A binder for this site on the cell division protein ZapA faces a mixed chemical problem. The helical surface sets hydrophobic and aromatic side chains beside a histidine and a cluster of carboxylates, so a partner must cover nonpolar atoms without stranding polar ones. All structures here are computed, and each effect reflects a model's assessment of the interface rather than a measurement.

The target sequence is: MPEITVTIAGKPYRMACGEGEEQHLMALAADFDRRITALKQHFGEVGDNRLLIMAALTVADDLAEARRQTADAHKQIEQLQAAEQQVTQRTSEAEADLAERIESAAAVVERMVDMLTQPARAD

The starting nanobody, our first template, is: QVQLAESGGGLVQPGGSLRLSCSASGGIGRIHAIGWYRQAPGKQRELVASISILFENITNYADSVKGRFTISRDNVEKRVYLEMNNLKPEDTAVYYCNALTVLGDYWGQGTQVTVSS

Backbone model:
């Protein structure tokens, strides 16, 4: 089982990780360390444990927001799919109505042609 | 892309007061802290005050402004204010609003505060 060392808040931590997960875990640690650094810049030396807890809660807050945004995006996709189906149905209905009007106009024209081309009377 | 809009800077006499305002718009995601930094000519940018958006009652002030400056937020208007009282000539600087997000820090354009007779 591979082992990596990550640095968080200036301190090294040895961690066992799954094969092939080394670079991902190192990236997560680096990202977490950047959060701690940013919080320290804003709030000063408030204690290592407090900084870690604050950083963890900001990750949780970002996750909660991302989950909300994902749910909203799924709802928007459902709404767009329903709107697309409504447009398709209206288009099909309009095509059927146009076809009926064309057939009616053709019948009128055919009747006019029949009237004009009827055999002349011998009387 | 978070955009920060600052207002409230100006020229004031020693002992006077100013109130800076910062609002954030645009971008997707959470803002975790908003702070004010300042930079005087020939000096490095320094933190003046910062306030947590996620945690209650977490603020930080530079020693040079404690007791004179107060940072606060208005969740209804979604603004952060810096009340600057008993201003001194050494408070003269460009003041910058900063927002901390998951994507990093965003900075405003800055507003000039000048304290002189």
């Amino acid at each position: 089982m591979p082992e990596i060392t990550v640095t968080i808040a200036g301190k090294p931590y040895r961690m066992a990780c799954g094969e092939g997960e080394e670079q991902h875990l190192m990236a997560l640690a680096a990202d977490f360390d950047r959060r701690i650094t940013a919080l320290k810049q804003h709030f000063g030396e408030v204690g290592d444990n407090r900084l870690l807890i604050m950083a963890a809660l900001t990750v949780a807050d970002d996750l909660a927001e991302a989950r909300r945004q994902t749910a909203d995006a799924h709802k928007q996709i459902e709404q767009l799919q329903a709107a697309e189906q409504q447009v398709t149905q209206r288009t099909s209905e309009a095509e059927a109505d146009l076809a009926e009007r064309i057939e009616s106009a053709a019948a009128v024209v055919e009747r006019m042609v029949d009237m004009l081309t009827q055999p002349a009377r011998a009387d | 892309q978070v955009q920060l809009a600052e207002s409230g800077g100006g020229l004031v006499q020693p002992g006077g007061s100013l109130r800076l305002s910062c609002s954030a718009s645009g971008g997707i995601g959470r803002i975790h802290a908003i702070g004010w930094y300042r930079q005087a000519p020939g000096k490095q940018r320094e933190l003046v005050a910062s306030i947590s958006i996620l945690f209650e009652n977490i603020t930080n002030y530079a020693d040079s402004v404690k007791g004179r400056f107060t940072i606060s937020r208005d969740n209804v208007e979604k603004r952060v204010y810096l009340e600057m009282n008993n201003l001194k000539p050494e408070d003269t600087a460009v003041y910058y609003c900063n927002a901390l997000t998951v994507l990093g820090d965003y900075w405003g354009q800055g507003t000039q505060v000048t304290v002189s007779s």

Numbering runs sequentially along each chain, without antibody conventions. Every edit is in the binder, and each mutant is compared with the template, the best design so far.

With threonine in place of Ile28, aspartate for Gly35, methionine for Ile51 and leucine for Phe55, the first mutant is predicted to bind far more weakly. No reliable pose emerges. Of these residues, only Phe55 in CDR2 packs substantially in the template, against ZapA's Met54 and Leu57. Leucine may cover them less well, although the other edits could share responsibility.

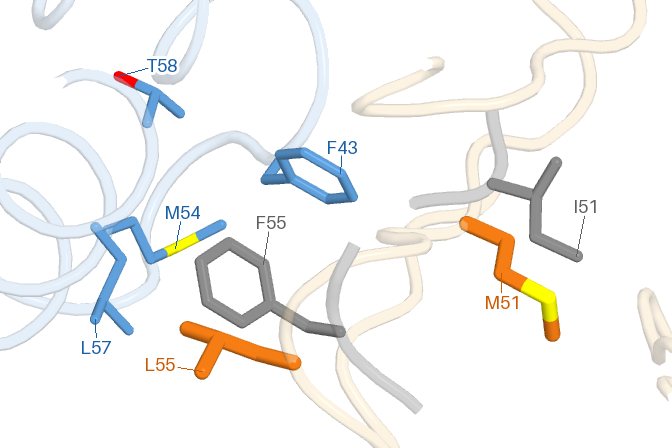
Leucine for Phe55 and methionine for Ile51 near ZapA's Phe43, Met54 and Leu57, with old side chains gray, new ones orange and target residues blue. Dashes in these pictures mark polar contacts in a single prediction; the discussion ignores those that don't recur across predictions.

Tyrosine in place of His32, leucine for Ser50, arginine for Leu54 and leucine for Phe55 make the modelled interaction much weaker, leaving the pose uncertain. In the template, His32 in CDR1 hydrogen-bonds to ZapA's Asp61 and Asp62, and Ser50 to ZapA's His42. Leucine offers no hydroxyl, and arginine brings charge to a partly nonpolar contact.

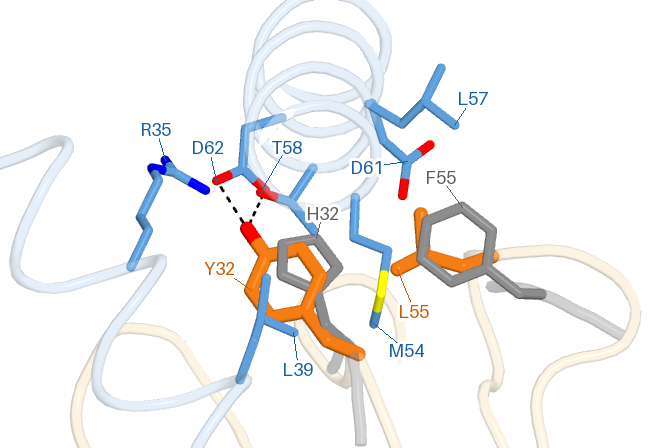
Tyrosine for His32 and leucine for Phe55 near ZapA's Met54, Leu57, Asp61 and Asp62.

Alanine in place of Gly29, phenylalanine for Leu54, tyrosine for Phe55 and aspartate for Val102 give a poorer predicted binder. Phe54 loses contact with the target's Leu57, and Tyr55 with its Met54. Asp102 in CDR3 sits near the target's Asp62, where like charges probably repel, and the binder's His32 loses its hydrogen bond to ZapA's Asp61.

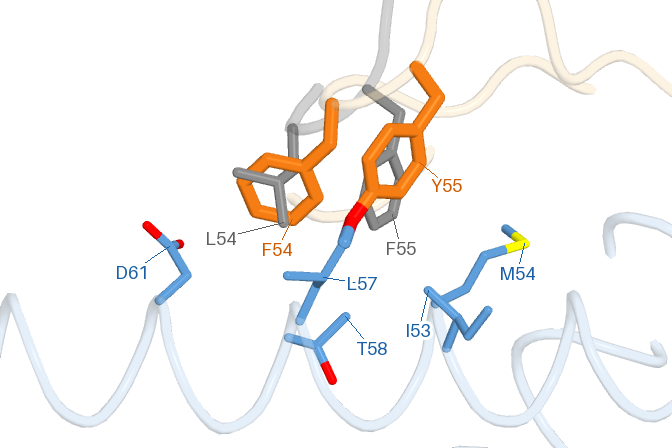
Phenylalanine for Leu54 and tyrosine for Phe55 beside ZapA's Met54, Leu57 and Asp61.

With tryptophan in place of Arg30, leucine for both Ile34 and Gly35, and glutamate for Ser52, the modelled interface deteriorates sharply. The placement is unreliable, but tryptophan cannot reproduce the salt bridge from Arg30 to ZapA's Asp61. Glutamate also puts charge where Ser52 meets the target's Phe43.

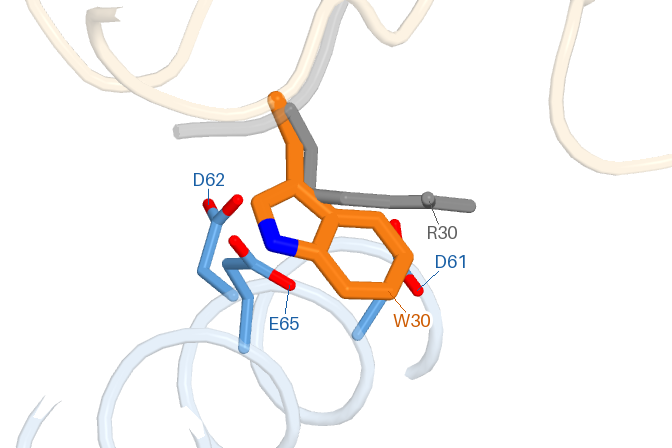
Tryptophan for Arg30, laid onto the template's pose, near ZapA's Asp61, Asp62 and Glu65.

Asparagine in place of Arg30, aspartate for Ser50, valine for Leu100 and threonine for Val102 are predicted to destabilize the complex greatly. The model settles on no dependable arrangement. The salt bridge is again impossible, and valine may be too short to reach ZapA's Ala38 and His42 as Leu100 does.

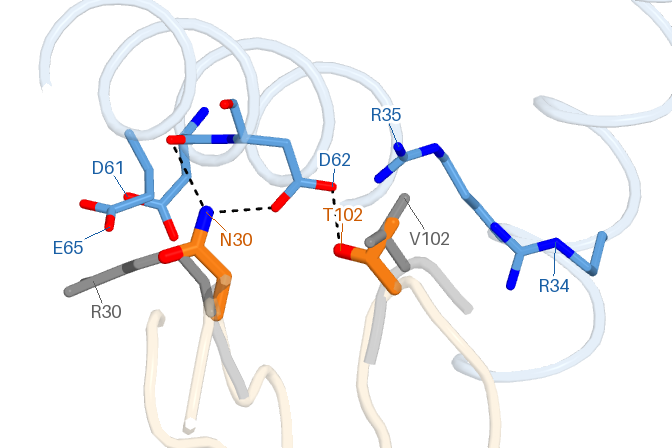
Asparagine for Arg30 and threonine for Val102 near ZapA's Arg35, Asp61 and Asp62.

A mutant with asparagine in place of Arg30, methionine for Leu54 and arginine for Val102 is predicted to bind more weakly. Methionine preserves leucine's contacts, while Arg102 lies against ZapA's Asp62 without forming a salt bridge. At ZapA's Asp61, Asn30 substitutes a hydrogen bond for an ion pair and the binder's His32 loses its bond, which together may explain the decline.

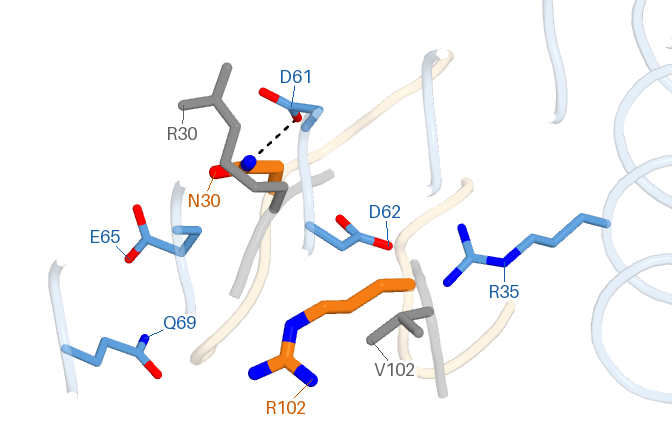
Asparagine for Arg30 and arginine for Val102 facing ZapA's Asp61, Asp62 and Glu65.

Tyrosine in place of Arg30, tryptophan for His32 and asparagine for Ile34 yield a much poorer predicted binder. Without a trustworthy pose we can only infer that large neutral rings fit badly where arginine and histidine engage the target's carboxylates.

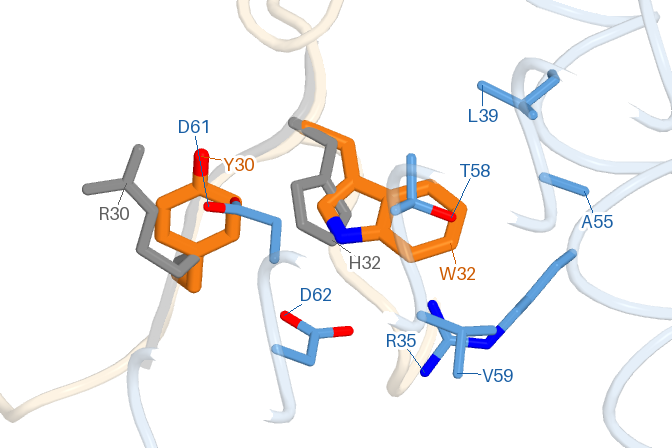
Tryptophan for His32 and tyrosine for Arg30, laid onto the template's pose, near ZapA's Thr58, Asp61 and Asp62.

With histidine in place of Leu54 and tryptophan for Ile58, the modelled interaction gets weaker. His54 retains contact with ZapA's Asp61 but gives up its Leu57 and Thr58. Trp58 leaves the target's Phe43 for its Arg50 and Met54, and the binder's His32 again loses its bond to ZapA's Asp61. The new packing apparently does not compensate.

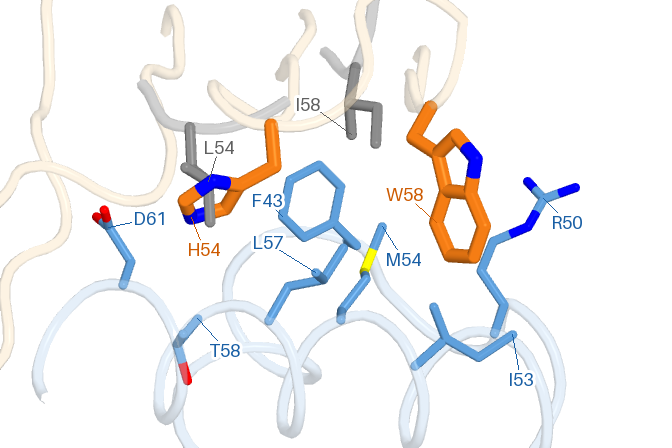
Tryptophan for Ile58 and histidine for Leu54 among ZapA's Phe43, Arg50, Met54 and Leu57.

Valine in place of Ala33, leucine for Ser50 and aspartate for Ile58 cause a steep deterioration of the modelled interface, with no credible pose. All three original residues contact the target's His42 or Phe43. Removing a hydroxyl from the histidine's side, or placing a carboxylate against the phenyl ring, could each be costly.

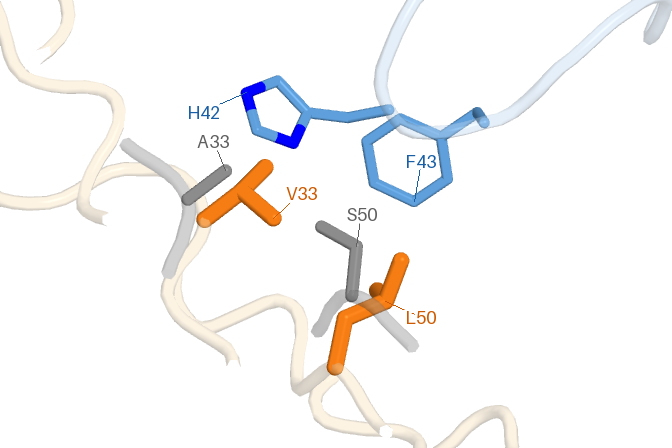
Valine for Ala33 and leucine for Ser50 beside ZapA's His42 and Phe43.

With serine in place of Ile28, threonine for Ser50, glutamine for Thr101 and threonine for Leu103, the mutant is predicted to bind more tightly. Thr50 keeps the hydrogen bond to ZapA's His42 and, with its extra methyl group, also packs against ZapA's Phe43. Thr103 reaches the target's Arg34 and Arg35, and the binder's Asp105 gains a bond to the target's His42. Ser28 and Gln101 make little or no contact. No single edit can be credited, and all four enter the template.

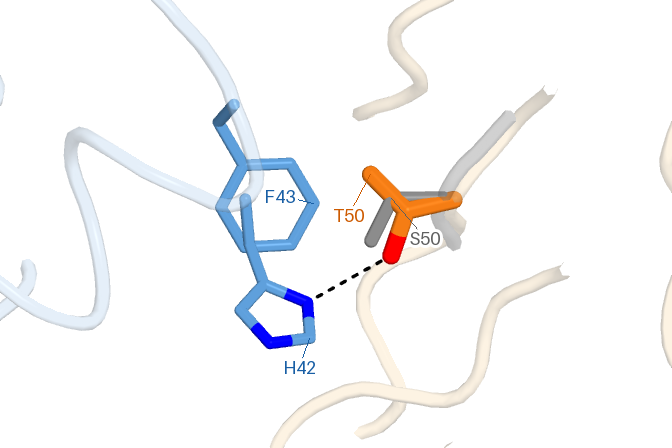
Threonine for Ser50 beside ZapA's His42 and Phe43.

Tyrosine in place of Leu54 and serine for Asn98 make the modelled interaction far weaker. The pose is undetermined. Serine may fall short of ZapA's His42, which Asn98 hydrogen-bonds, and tyrosine may be too bulky for leucine's seat on the helix.

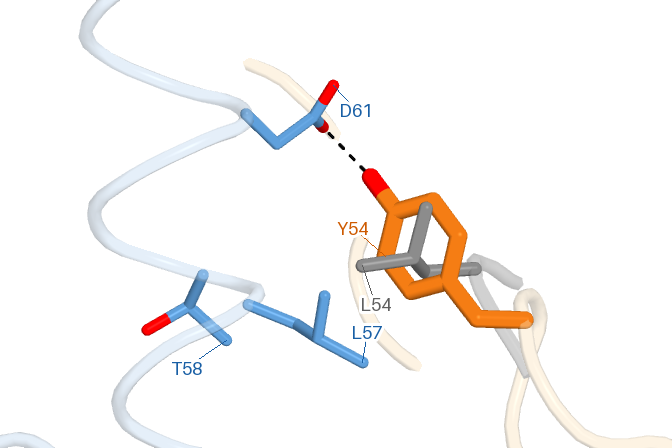
Tyrosine for Leu54 near ZapA's Leu57, Thr58 and Asp61.

Methionine in place of Arg30, tryptophan for Ala33 and isoleucine for Leu54 are predicted to destabilize the complex severely, and no convincing pose results. Methionine lacks arginine's charge, while tryptophan probably overfills the space alanine occupies against ZapA's His42 and Phe43.

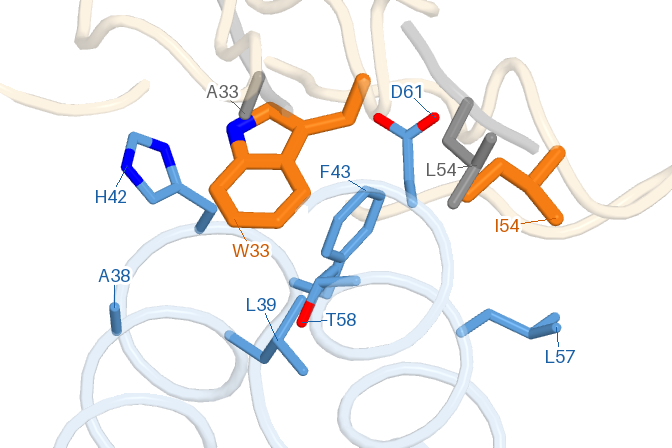
Tryptophan for Ala33 and isoleucine for Leu54 near ZapA's His42, Phe43 and Leu57.

Lysine in place of Arg30, valine for Leu54, and aspartate for both Asn98 and Thr103 produce a far poorer predicted binder. Lys30 keeps the salt bridge and Asp98 the hydrogen bond, so those interactions alone are insufficient. The shorter Val54 only grazes the target, Asp103 has no persistent contact, and the binder's His32 loses its bond to ZapA's Asp61. Lost packing is a plausible cause.

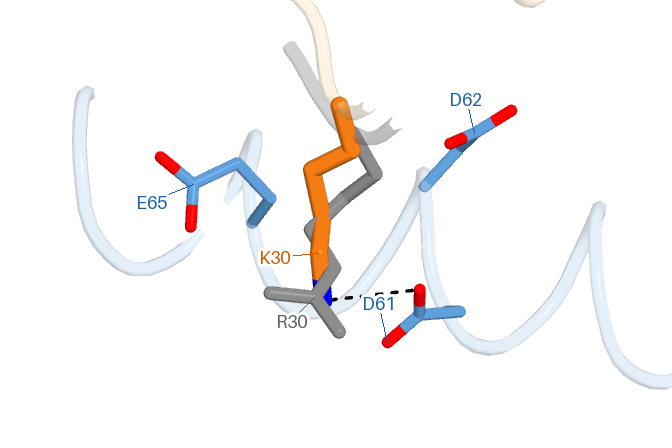
Lysine for Arg30 facing ZapA's Asp61, Asp62 and Glu65.

With phenylalanine in place of Arg30 and tyrosine for Asp105, predicted binding is much weaker. The binder's position is uncertain. Rings replace two charged side chains, one paired with ZapA's Asp61 and one bonded to its His42, and either change could matter.

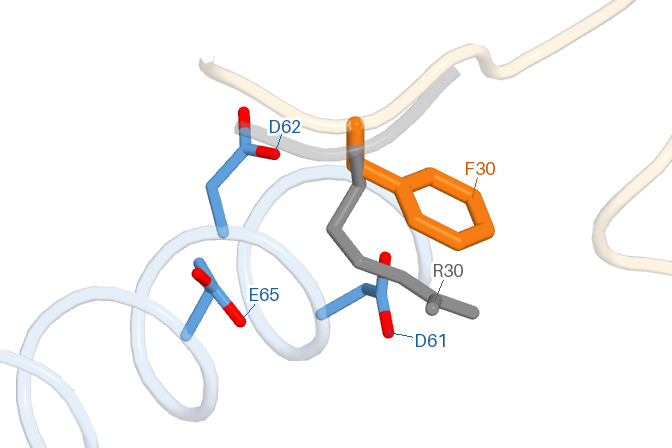
Phenylalanine for Arg30 near ZapA's Asp61, Asp62 and Glu65.

Given valine in place of Ile58 and glycine for Val102, the modelled interface improves. Val58 stays on ZapA's Phe43 but drops the contact Ile58 makes with ZapA's Met54 in the template. Position 102 only brushes the target before and after, and the binder's His32 loses its bond to ZapA's Asp62. These contacts do not explain the gain. Both edits join the template.

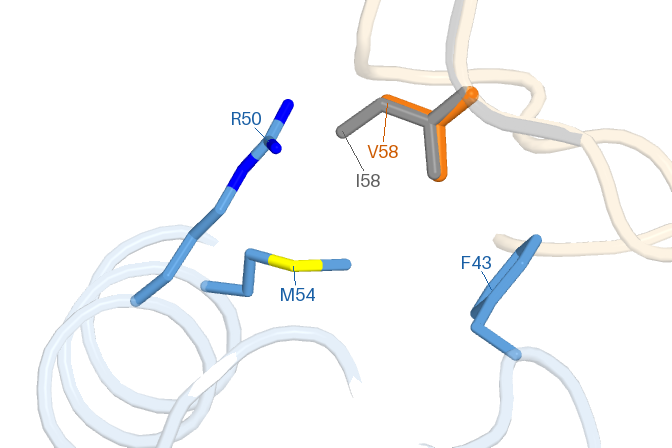
Valine for Ile58 near ZapA's Phe43, Arg50 and Met54.

Valine in place of Ala33, with serine for both Thr50 and Asp105, is predicted to stabilize the complex. Val33 keeps alanine's contacts with ZapA's His42 and Phe43. The restored Ser50 hydrogen-bonds to both the side chain and backbone of that histidine, and the binder's Tyr37 and Asn98 now pack against it. This closer fit may outweigh the bond lost at position 105. Valine at 33 also appeared in a much poorer predicted binder, so its companions evidently matter. All three edits are carried forward.

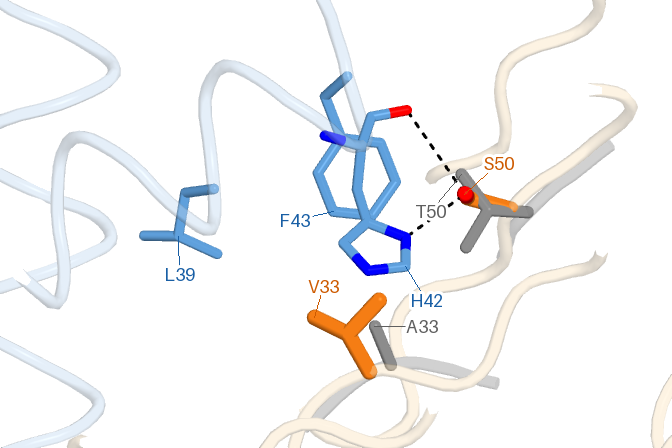
Serine for Thr50 and valine for Ala33 beside ZapA's Leu39, His42 and Phe43.

With threonine in place of Arg30, arginine for Gly35, leucine for Ile51 and lysine for Leu100, the modelled interaction weakens drastically. No pose can be trusted. Threonine cannot form the salt bridge, and lysine introduces charge where leucine covers the target's Ala38 and His42.

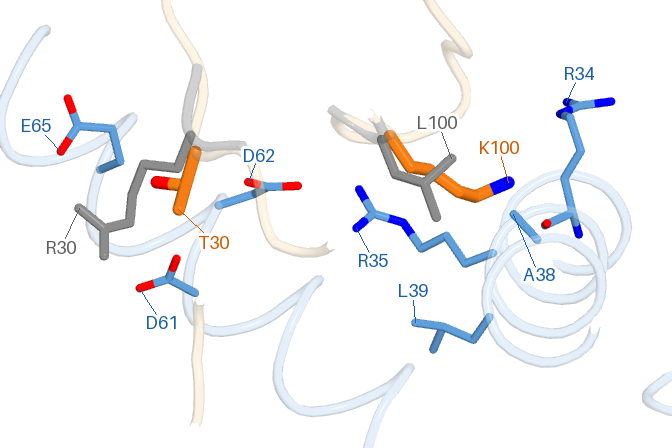
Threonine for Arg30 and lysine for Leu100, laid onto the template's pose, near ZapA's Ala38, Asp61 and Glu65.

The best design is therefore the template carrying Ser28, Val33, Val58, Gln101, Gly102, Thr103 and Ser105. It is predicted to bind far more tightly than the start, with a confidently modelled interface.

Its sequence is: QVQLAESGGGLVQPGGSLRLSCSASGGSGRIHVIGWYRQAPGKQRELVASISILFENVTNYADSVKGRFTISRDNVEKRVYLEMNNLKPEDTAVYYCNALQGTGSYWGQGTQVTVSS

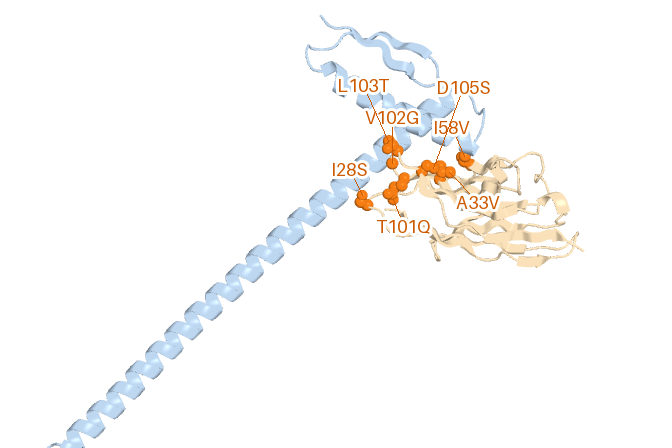
The final complex, with ZapA pale blue, the nanobody pale orange and side chains that differ from the start as orange spheres.

The predictions favor a close fit around ZapA's His42 and Phe43. In the binder, this means a small hydroxyl side chain at 50, hydrogen-bonding asparagines at 60 and 98, and modest aliphatic groups such as Val33, Val58 and Leu100. The target's Met54 and Leu57 suit the binder's Phe55, with Leu54 covering the target's Leu57 and Thr58.

On the acidic side, the predictions favor the binder's Arg30 and His32, both directed at ZapA's Asp61. The histidine's bond to it disappears in every poorer predicted binder with a defined pose, whereas its bond to ZapA's Asp62 seems dispensable. Because edits come in groups, the warnings remain inferences: avoid bulky rings at binder positions 30, 32, 33, 54 and 58, neutral replacements for Arg30, charge on the nonpolar contacts, and a carboxylate beside the target's Asp62.